# Side-chain chemistry of a minibinder against a GNAT acetyltransferase

This site on a bacterial GNAT family acetyltransferase posed a mixed chemical problem. Acidic side chains and arginines lay close together among glycine-containing loops, beside a patch of aromatic and aliphatic residues. An 87-residue minibinder had to accommodate all of these with its helices and C-terminal tail.

Target sequence: MAHIGIRSADRPGDLGWIVMAQGAAYAAEHDWNAEYEGLVARIVADFAAGHDPAREAAWIAEADGERAGSIALVADGEPGTARLRILFVAADARGLGLGARLVDTCLDFARAAGYERVVLWTASLLDSARRIYEANGFTLVKETPFRGFGHDLTGQDWVLELDPQ

Starting binder, the first baseline: SEEDKFTKAETDAAYELLKQFLREKGVSADEFRRSPEVKAAFRRYVEEKSSGDPYLQRRLRHLLEKNGVAWVLRRFKRENGEEPRFN

Backbone model:
Amino acid sequence: MAHIGIRSADRPGDLGWIVMAQGAAYAAEHDWNAEYEGLVARIVADFAAGHDPAREAAWIAEADGERAGSIALVADGEPGTARLRILFVAADARGLGLGARLVDTCLDFARAAGYERVVLWTASLLDSARRIYEANGFTLVKETPFRGFGHDLTGQDWVLELDPQ
Amino acid sequence: SEEDKFTKAETDAAYELLKQFLREKGVSADEFRRSPEVKAAFRRYVEEKSSGDPYLQRRLRHLLEKNGVAWVLRRFKRENGEEPRFN
Repeated sequence: MAHIGIRSADRPGDLGWIVMAQGAAYAAEHDWNAEYEGLVARIVADFAAGHDPAREAAWIAEADGERAGSIALVADGEPGTARLRILFVAADARGLGLGARLVDTCLDFARAAGYERVVLWTASLLDSARRIYEANGFTLVKETPFRGFGHDLTGQDWVLELDPQ
Repeated sequence: SEEDKFTKAETDAAYELLKQFLREKGVSADEFRRSPEVKAAFRRYVEEKSSGDPYLQRRLRHLLEKNGVAWVLRRFKRENGEEPRFN
């Protein structure tokens, strides 16, 4: 039985692991080029430069003592809205429920911080992530074609309205 | 509570003050994000610039205390094409 847990992404190497692991996985799985890894690096660098810990956080999922997944929650451009970023579960750690636990942790933080809603933008082909979002009550509100990571893709905006606290 | 619900006019006012602050102080968005001292200076700037309207001043103070300043910077970066869209 795997020992799994979720912790704050606050140890040396955590942010670098997110960039490396997520970039490599999506290159292998979707043939996405280095533009994607660069995007993840930019998100991580912005977080490291100065996130607001009362309103923003990042987490690492572990399985048997090894990093196995990530998620972050950051402020969006409206005070009542948070943005979910960098949800990822390593291929060899799938099937352990880590994605759902990461989203639960993220949404619990968003509610405790007082946000009214959580938004995200993703590619339509990321089926596992979409299933997790749908299971948590996110709804698709917009699709937009875009060219990125070496491919013609469909971007999707998803929204979850949070319960009043 | 109703105190924690902010109007478009209030959130727009905070955003306009961020733009004015960055321009007047010669501070980049990245400097603002990195520096607690610059963020504190922005909070003081908001107090000073809204001092002629005590109701608005109190509302802007509460807005920034409740929600921090990260959201207003993210709006700035988005409007200047600097915020990544994709997760």

All structures and binding outcomes here were computed, with no experimental measurements behind them. Each design made one substitution in the baseline, the best binder up to that point.

## The helical face and the tail

Binder Asn67 to His altered a helix 4 residue that hydrogen-bonded to target Arg55 and lay against Arg55 and Pro79. The target was predicted to find this design a looser partner. Histidine kept Pro79, reached target Gly80 and bonded to Arg55 through its backbone. Losing the asparagine side chain's bond may have outweighed these gains.

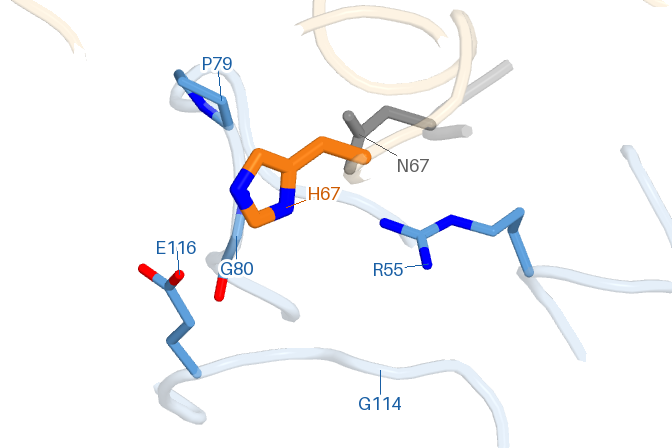
Asn67 to His near target Arg55, Pro79 and Gly80, with the old side chain gray, the new one orange and target residues blue. In every panel, a dashed line is a polar contact in that particular model; the text goes by what most predictions agree on, which may be fewer bonds.

Pro84 to Leu changed a tail residue resting on target Leu39, Arg42 and Ile43, its backbone bonded to target Arg85. The leucine form performed on a par with the baseline in the predictions. It retained those contacts, suggesting that either nonpolar side chain could cover this patch.

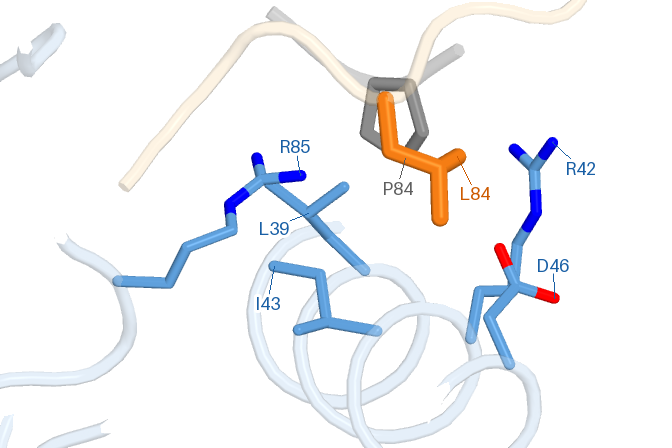
Pro84 to Leu beside target Leu39, Arg42 and Ile43.

Thr11 to Met lengthened a helix 1 side chain that touched target Pro79. The computed effect on binding was unfavorable. Methionine still met Pro79, but binder Arg75 lost its hydrogen bond to target Gly77 and its salt bridge to target Glu78. The extra bulk may have shifted the fit against this loop.

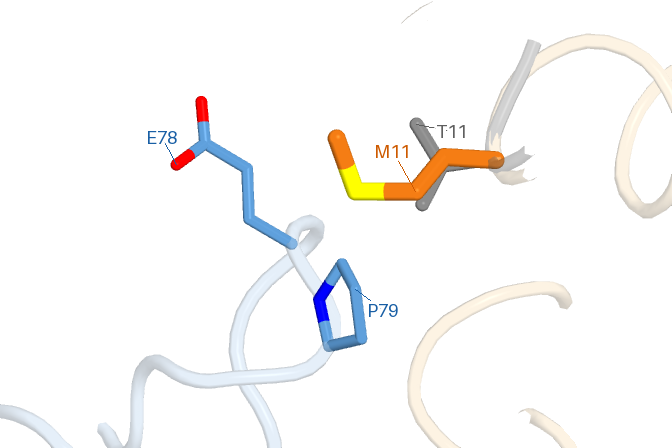
Thr11 to Met near target Glu78 and Pro79.

Arg33 to Asn shortened a helix 2 residue that contacted target Asp46 and Gly50 and bonded to the Asp46 backbone. The modelled binder was an essentially unchanged partner. Asparagine hydrogen-bonded to the backbones of both residues, perhaps compensating for reduced packing.

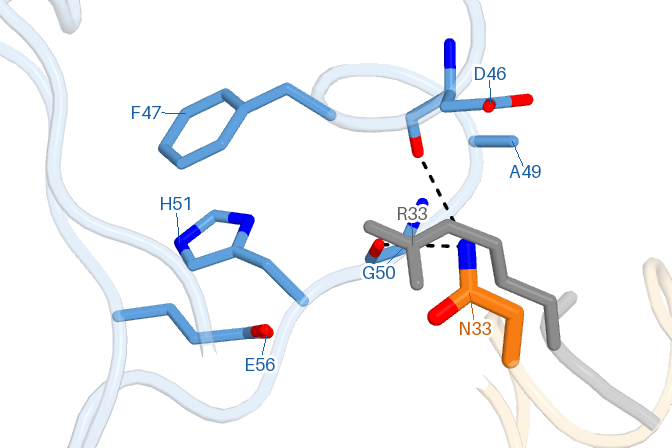
Arg33 to Asn beside target Asp46, Ala49 and Gly50.

Ala70 to Thr enlarged a helix 5 residue that only grazed target Glu56 and Ala75. Predicted binding stayed level with the baseline. Threonine settled against Ala75 without hydrogen-bonding to the target, apparently too small a gain to matter.

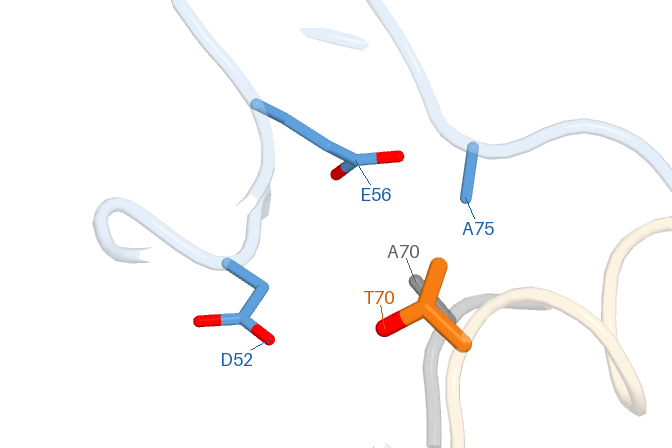
Ala70 to Thr near target Asp52, Glu56 and Ala75.

Phe86 to Ile removed a tail ring nestled among target Trp32, Tyr36, Leu39, Trp121, Thr122, Ala123 and Phe149. The expected effect on binding was neutral. Isoleucine kept Leu39, Trp121, Phe149 and a backbone bond to target Arg85, and added target Phe146. This smaller hydrophobic footprint seemed sufficient.

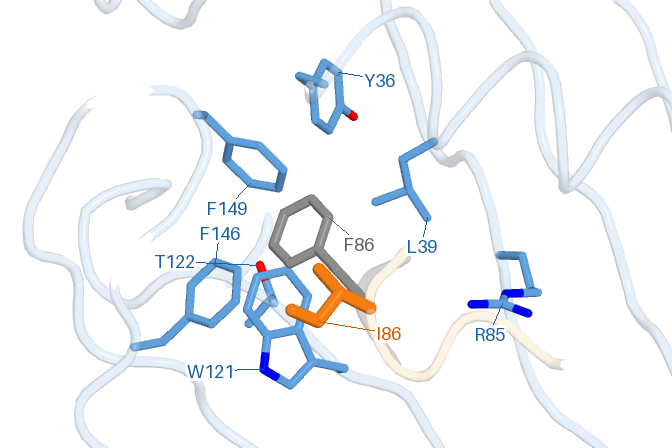
Phe86 to Ile among target Tyr36, Leu39, Trp121 and Phe149.

## Helix 5 and its surroundings

Binder Arg74 to Tyr replaced a residue that formed a salt bridge with target Glu56, lay along target Val74 to Asp76 and bonded to the Ala75 backbone. The prediction was a far looser partner. No reliable bound arrangement emerged, so contacts could not explain the result, although a rigid ring may not have fitted where a flexible chain had.

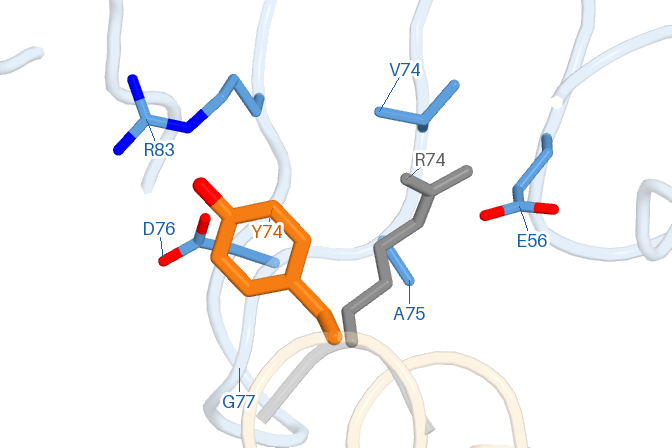
Arg74 to Tyr, laid onto the baseline pose, near target Glu56, Val74 and Asp76.

Gly68 to Tyr added a ring to the binder loop before helix 5, where glycine just brushed target Asp52. This form performed far worse than the baseline in the predictions and could not be placed with confidence. The turn plausibly needed glycine's small size or backbone freedom.

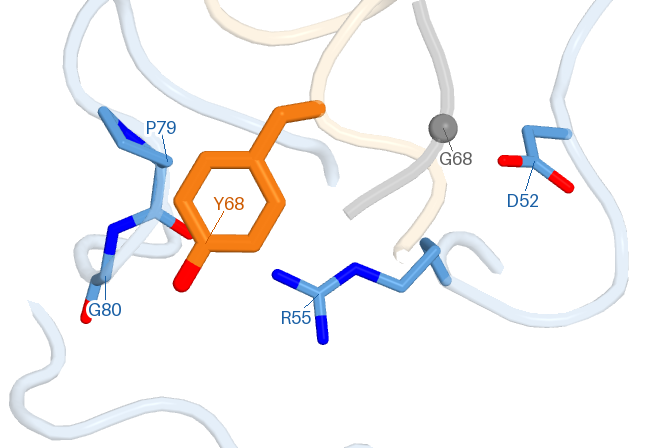
Gly68 to Tyr, laid onto the baseline pose, near target Asp52, Arg55 and Pro79.

Trp71 to Leu shrank a helix 5 side chain that covered target Glu78 and Pro79. The computed effect was strongly unfavorable for binding, and the bound position became uncertain. Proline stacks well against aromatic faces, and leucine probably could not replace the broad indole surface.

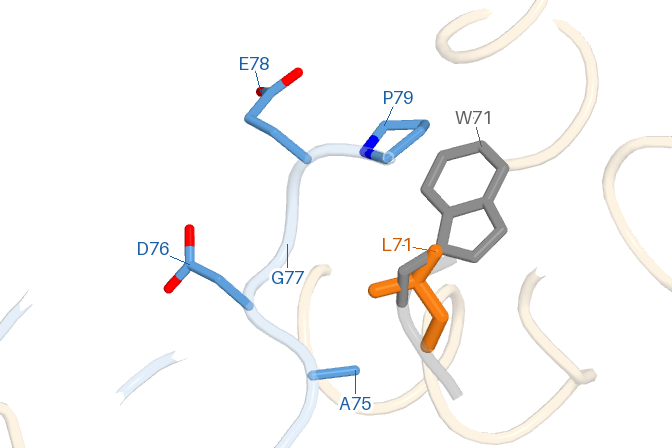
Trp71 to Leu beside target Gly77, Glu78 and Pro79.

Lys39 to Thr changed a helix 3 residue with no persistent target contact. The target was predicted to bind this design about as well as the baseline. Threonine also stayed clear of the target, and contact changes around binder Arg33, Asn67, Arg74 and Phe86 seemingly had little net effect.

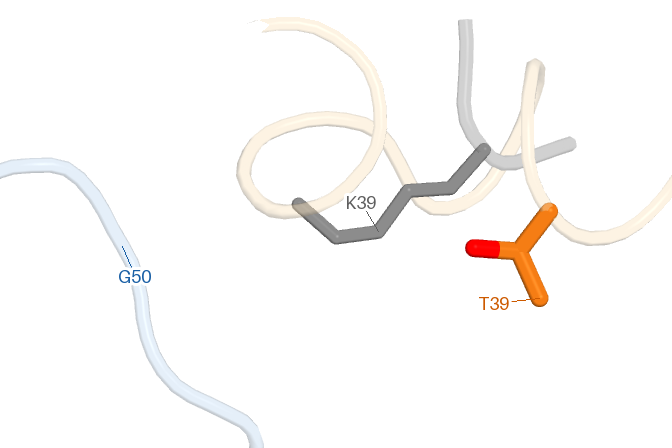
Lys39 to Thr near target Gly50.

Binder Arg74 to Gln took the charge from the residue paired with target Glu56. In modelled binding, the glutamine form roughly matched the baseline. It only skimmed target Ala75, Asp76 and Gly77. The salt bridge thus appeared dispensable, pointing to bulk or shape as the trouble with tyrosine.

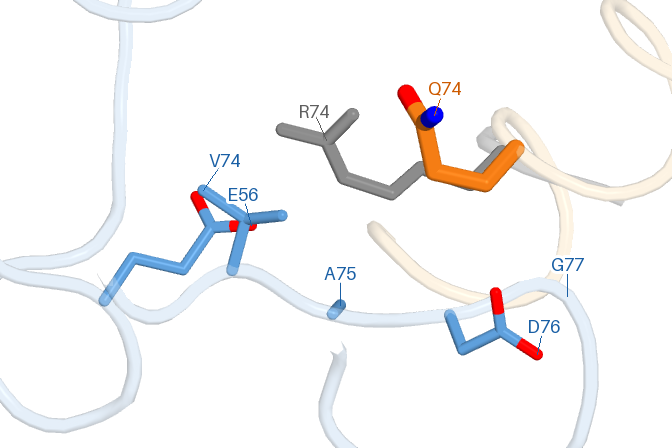
Arg74 to Gln near target Glu56, Ala75 and Asp76.

## The charged residues of the tail

Binder Glu83 to Asp shortened an acid that paired with target Arg85 and sat near target Asp46. The predicted effect on binding was neutral. Aspartate kept the salt bridge and now lay near target Asp76, apparently trading one repulsion for another.

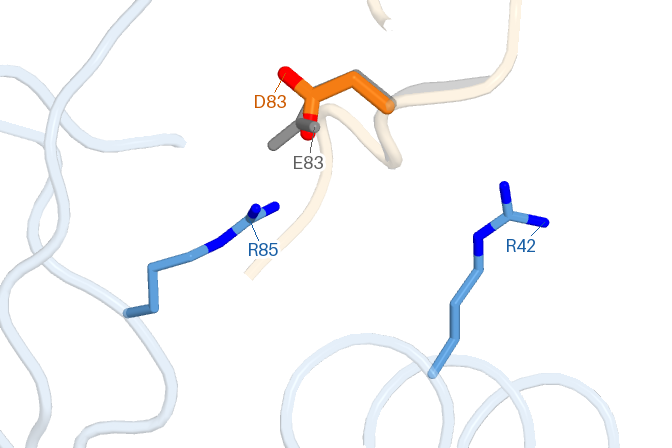
Glu83 to Asp beside target Arg42 and Arg85.

Binder Arg85 to Asp reversed the charge of a residue that paired with target Asp157, leaned on target Trp121 and bonded through its backbone to the target's own Arg85. The computed result was an equivalent partner. Aspartate kept the Trp121 contact and backbone bond while pairing with target Arg83. With both charges nearby, the surface could presumably accept either sign.

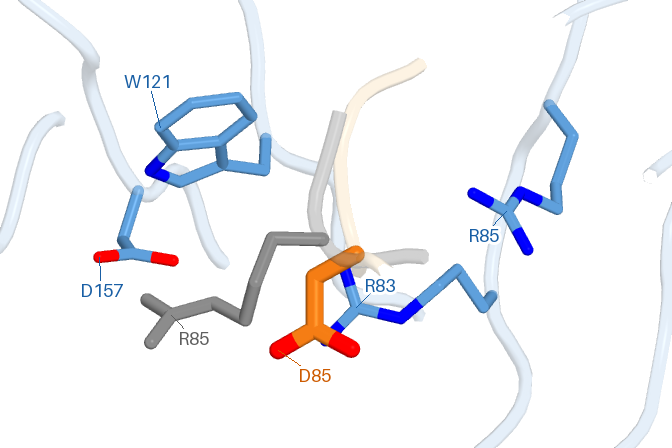
Binder Arg85 to Asp among target Arg83, Arg85, Trp121 and Asp157.

Glu82 to Met removed a tail charge that had no lasting contact with the target. This form was predicted to perform much like the baseline. Methionine found no steady partner either, which likely explained the indifference.

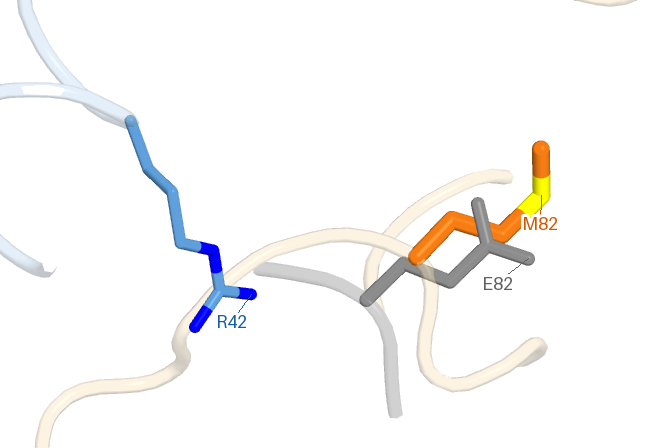
Glu82 to Met near target Arg42.

## Helices 2 and 5 at the acidic surface

Binder Ala70 to Asn placed an amide where alanine had scarcely reached target Glu56 and Ala75. The computed effect was favorable for binding, and this design became the baseline. Asparagine hydrogen-bonded to target Glu56 and the Gly50 backbone, while binder Lys39 and Asn67 gained bonds to the backbones of target Gly50 and Gly80, respectively. The amide probably spanned polar groups that the shorter threonine could not.

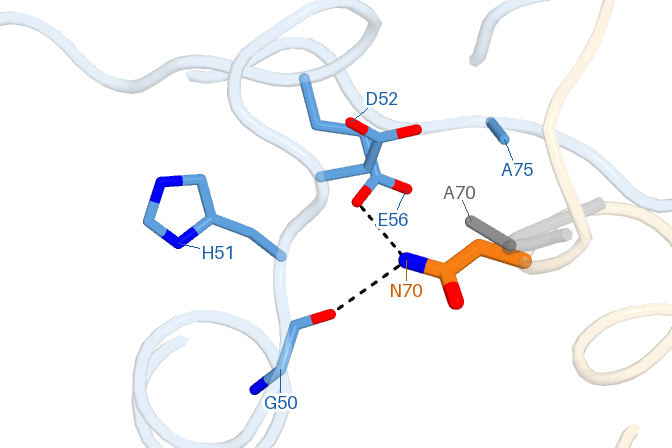
Ala70 to Asn near target Gly50, Glu56 and Ala75.

With Asn70 carried forward, binder Arg78 to Glu reversed a helix 5 charge that paired with target Asp76 and lay near target Arg83. The target was predicted to find this a far looser partner. Glutamate faced Asp76 with like charge, and binder Arg75 lost its polar links to target Gly77 and Glu78. Repulsion likely unsettled the hold on this acidic loop.

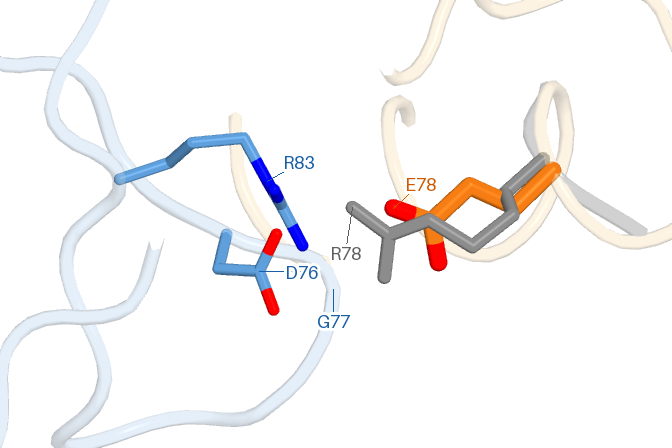
Arg78 to Glu beside target Asp76, Gly77 and Arg83.

Binder Arg33 to Met, also on the Asn70 baseline, replaced a side chain lying against target Asp46, Ala49 and Gly50. The methionine form performed better in the predictions and became the baseline. It touched only Gly50, while binder Arg74 lost contact with target Asp76 and no longer sat near the like charge of target Arg85. The contacts did not clearly explain the gain. Methionine may have been cheaper to shield from water than arginine or asparagine, although asparagine was tried on the earlier baseline.

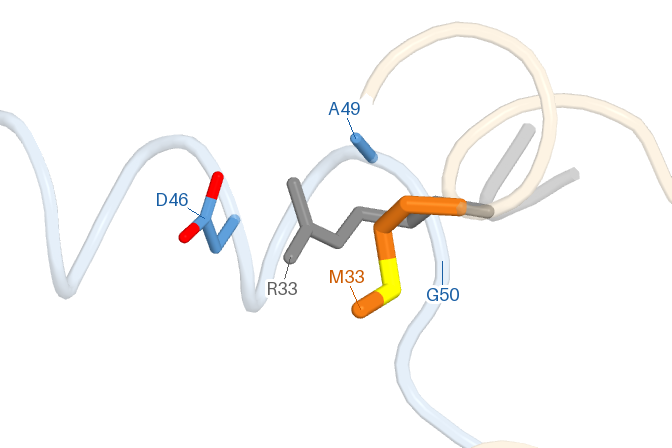
Arg33 to Met near target Asp46, Ala49 and Gly50.

## The whole interface

The best design combined Ala70 to Asn with Arg33 to Met and was predicted to bind far better than the start, with a confidently modelled interface.

Final binder: SEEDKFTKAETDAAYELLKQFLREKGVSADEFMRSPEVKAAFRRYVEEKSSGDPYLQRRLRHLLEKNGVNWVLRRFKRENGEEPRFN

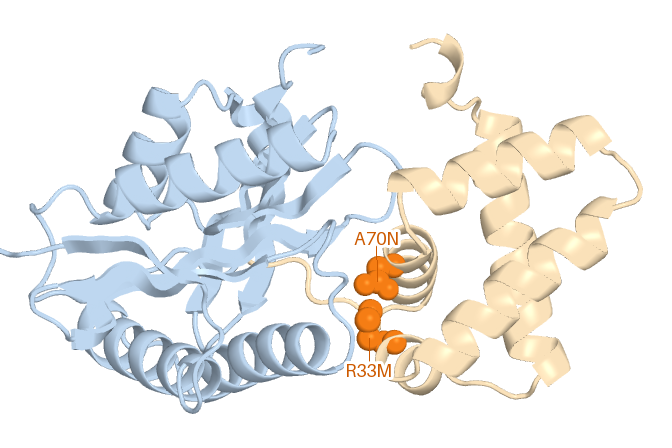
The final complex, with the target pale blue, the binder pale orange and binder Met33 and Asn70 as orange spheres.

The predictions favored a close fit to the target loop from Asp76 to Pro79, with a broad aromatic side chain at binder position 71 and a positive charge at 78. Binder Arg75 was never varied, but its bonds to this loop were lost in designs that fared worse. Elsewhere on the binder, they favored hydrogen-bonding asparagines at 67 and 70, methionine at 33, glycine at 68 and threonine over methionine at 11.

The binder's tail was more permissive, accepting either hydrophobic residue tried at 84 and 86 and either charge at 85, always with backbone bonds to target Arg85 intact. The predictions most strongly disfavored bulky rings at binder positions 68 and 74, a smaller aliphatic residue in place of Trp71, and an acid at 78 facing target Asp76.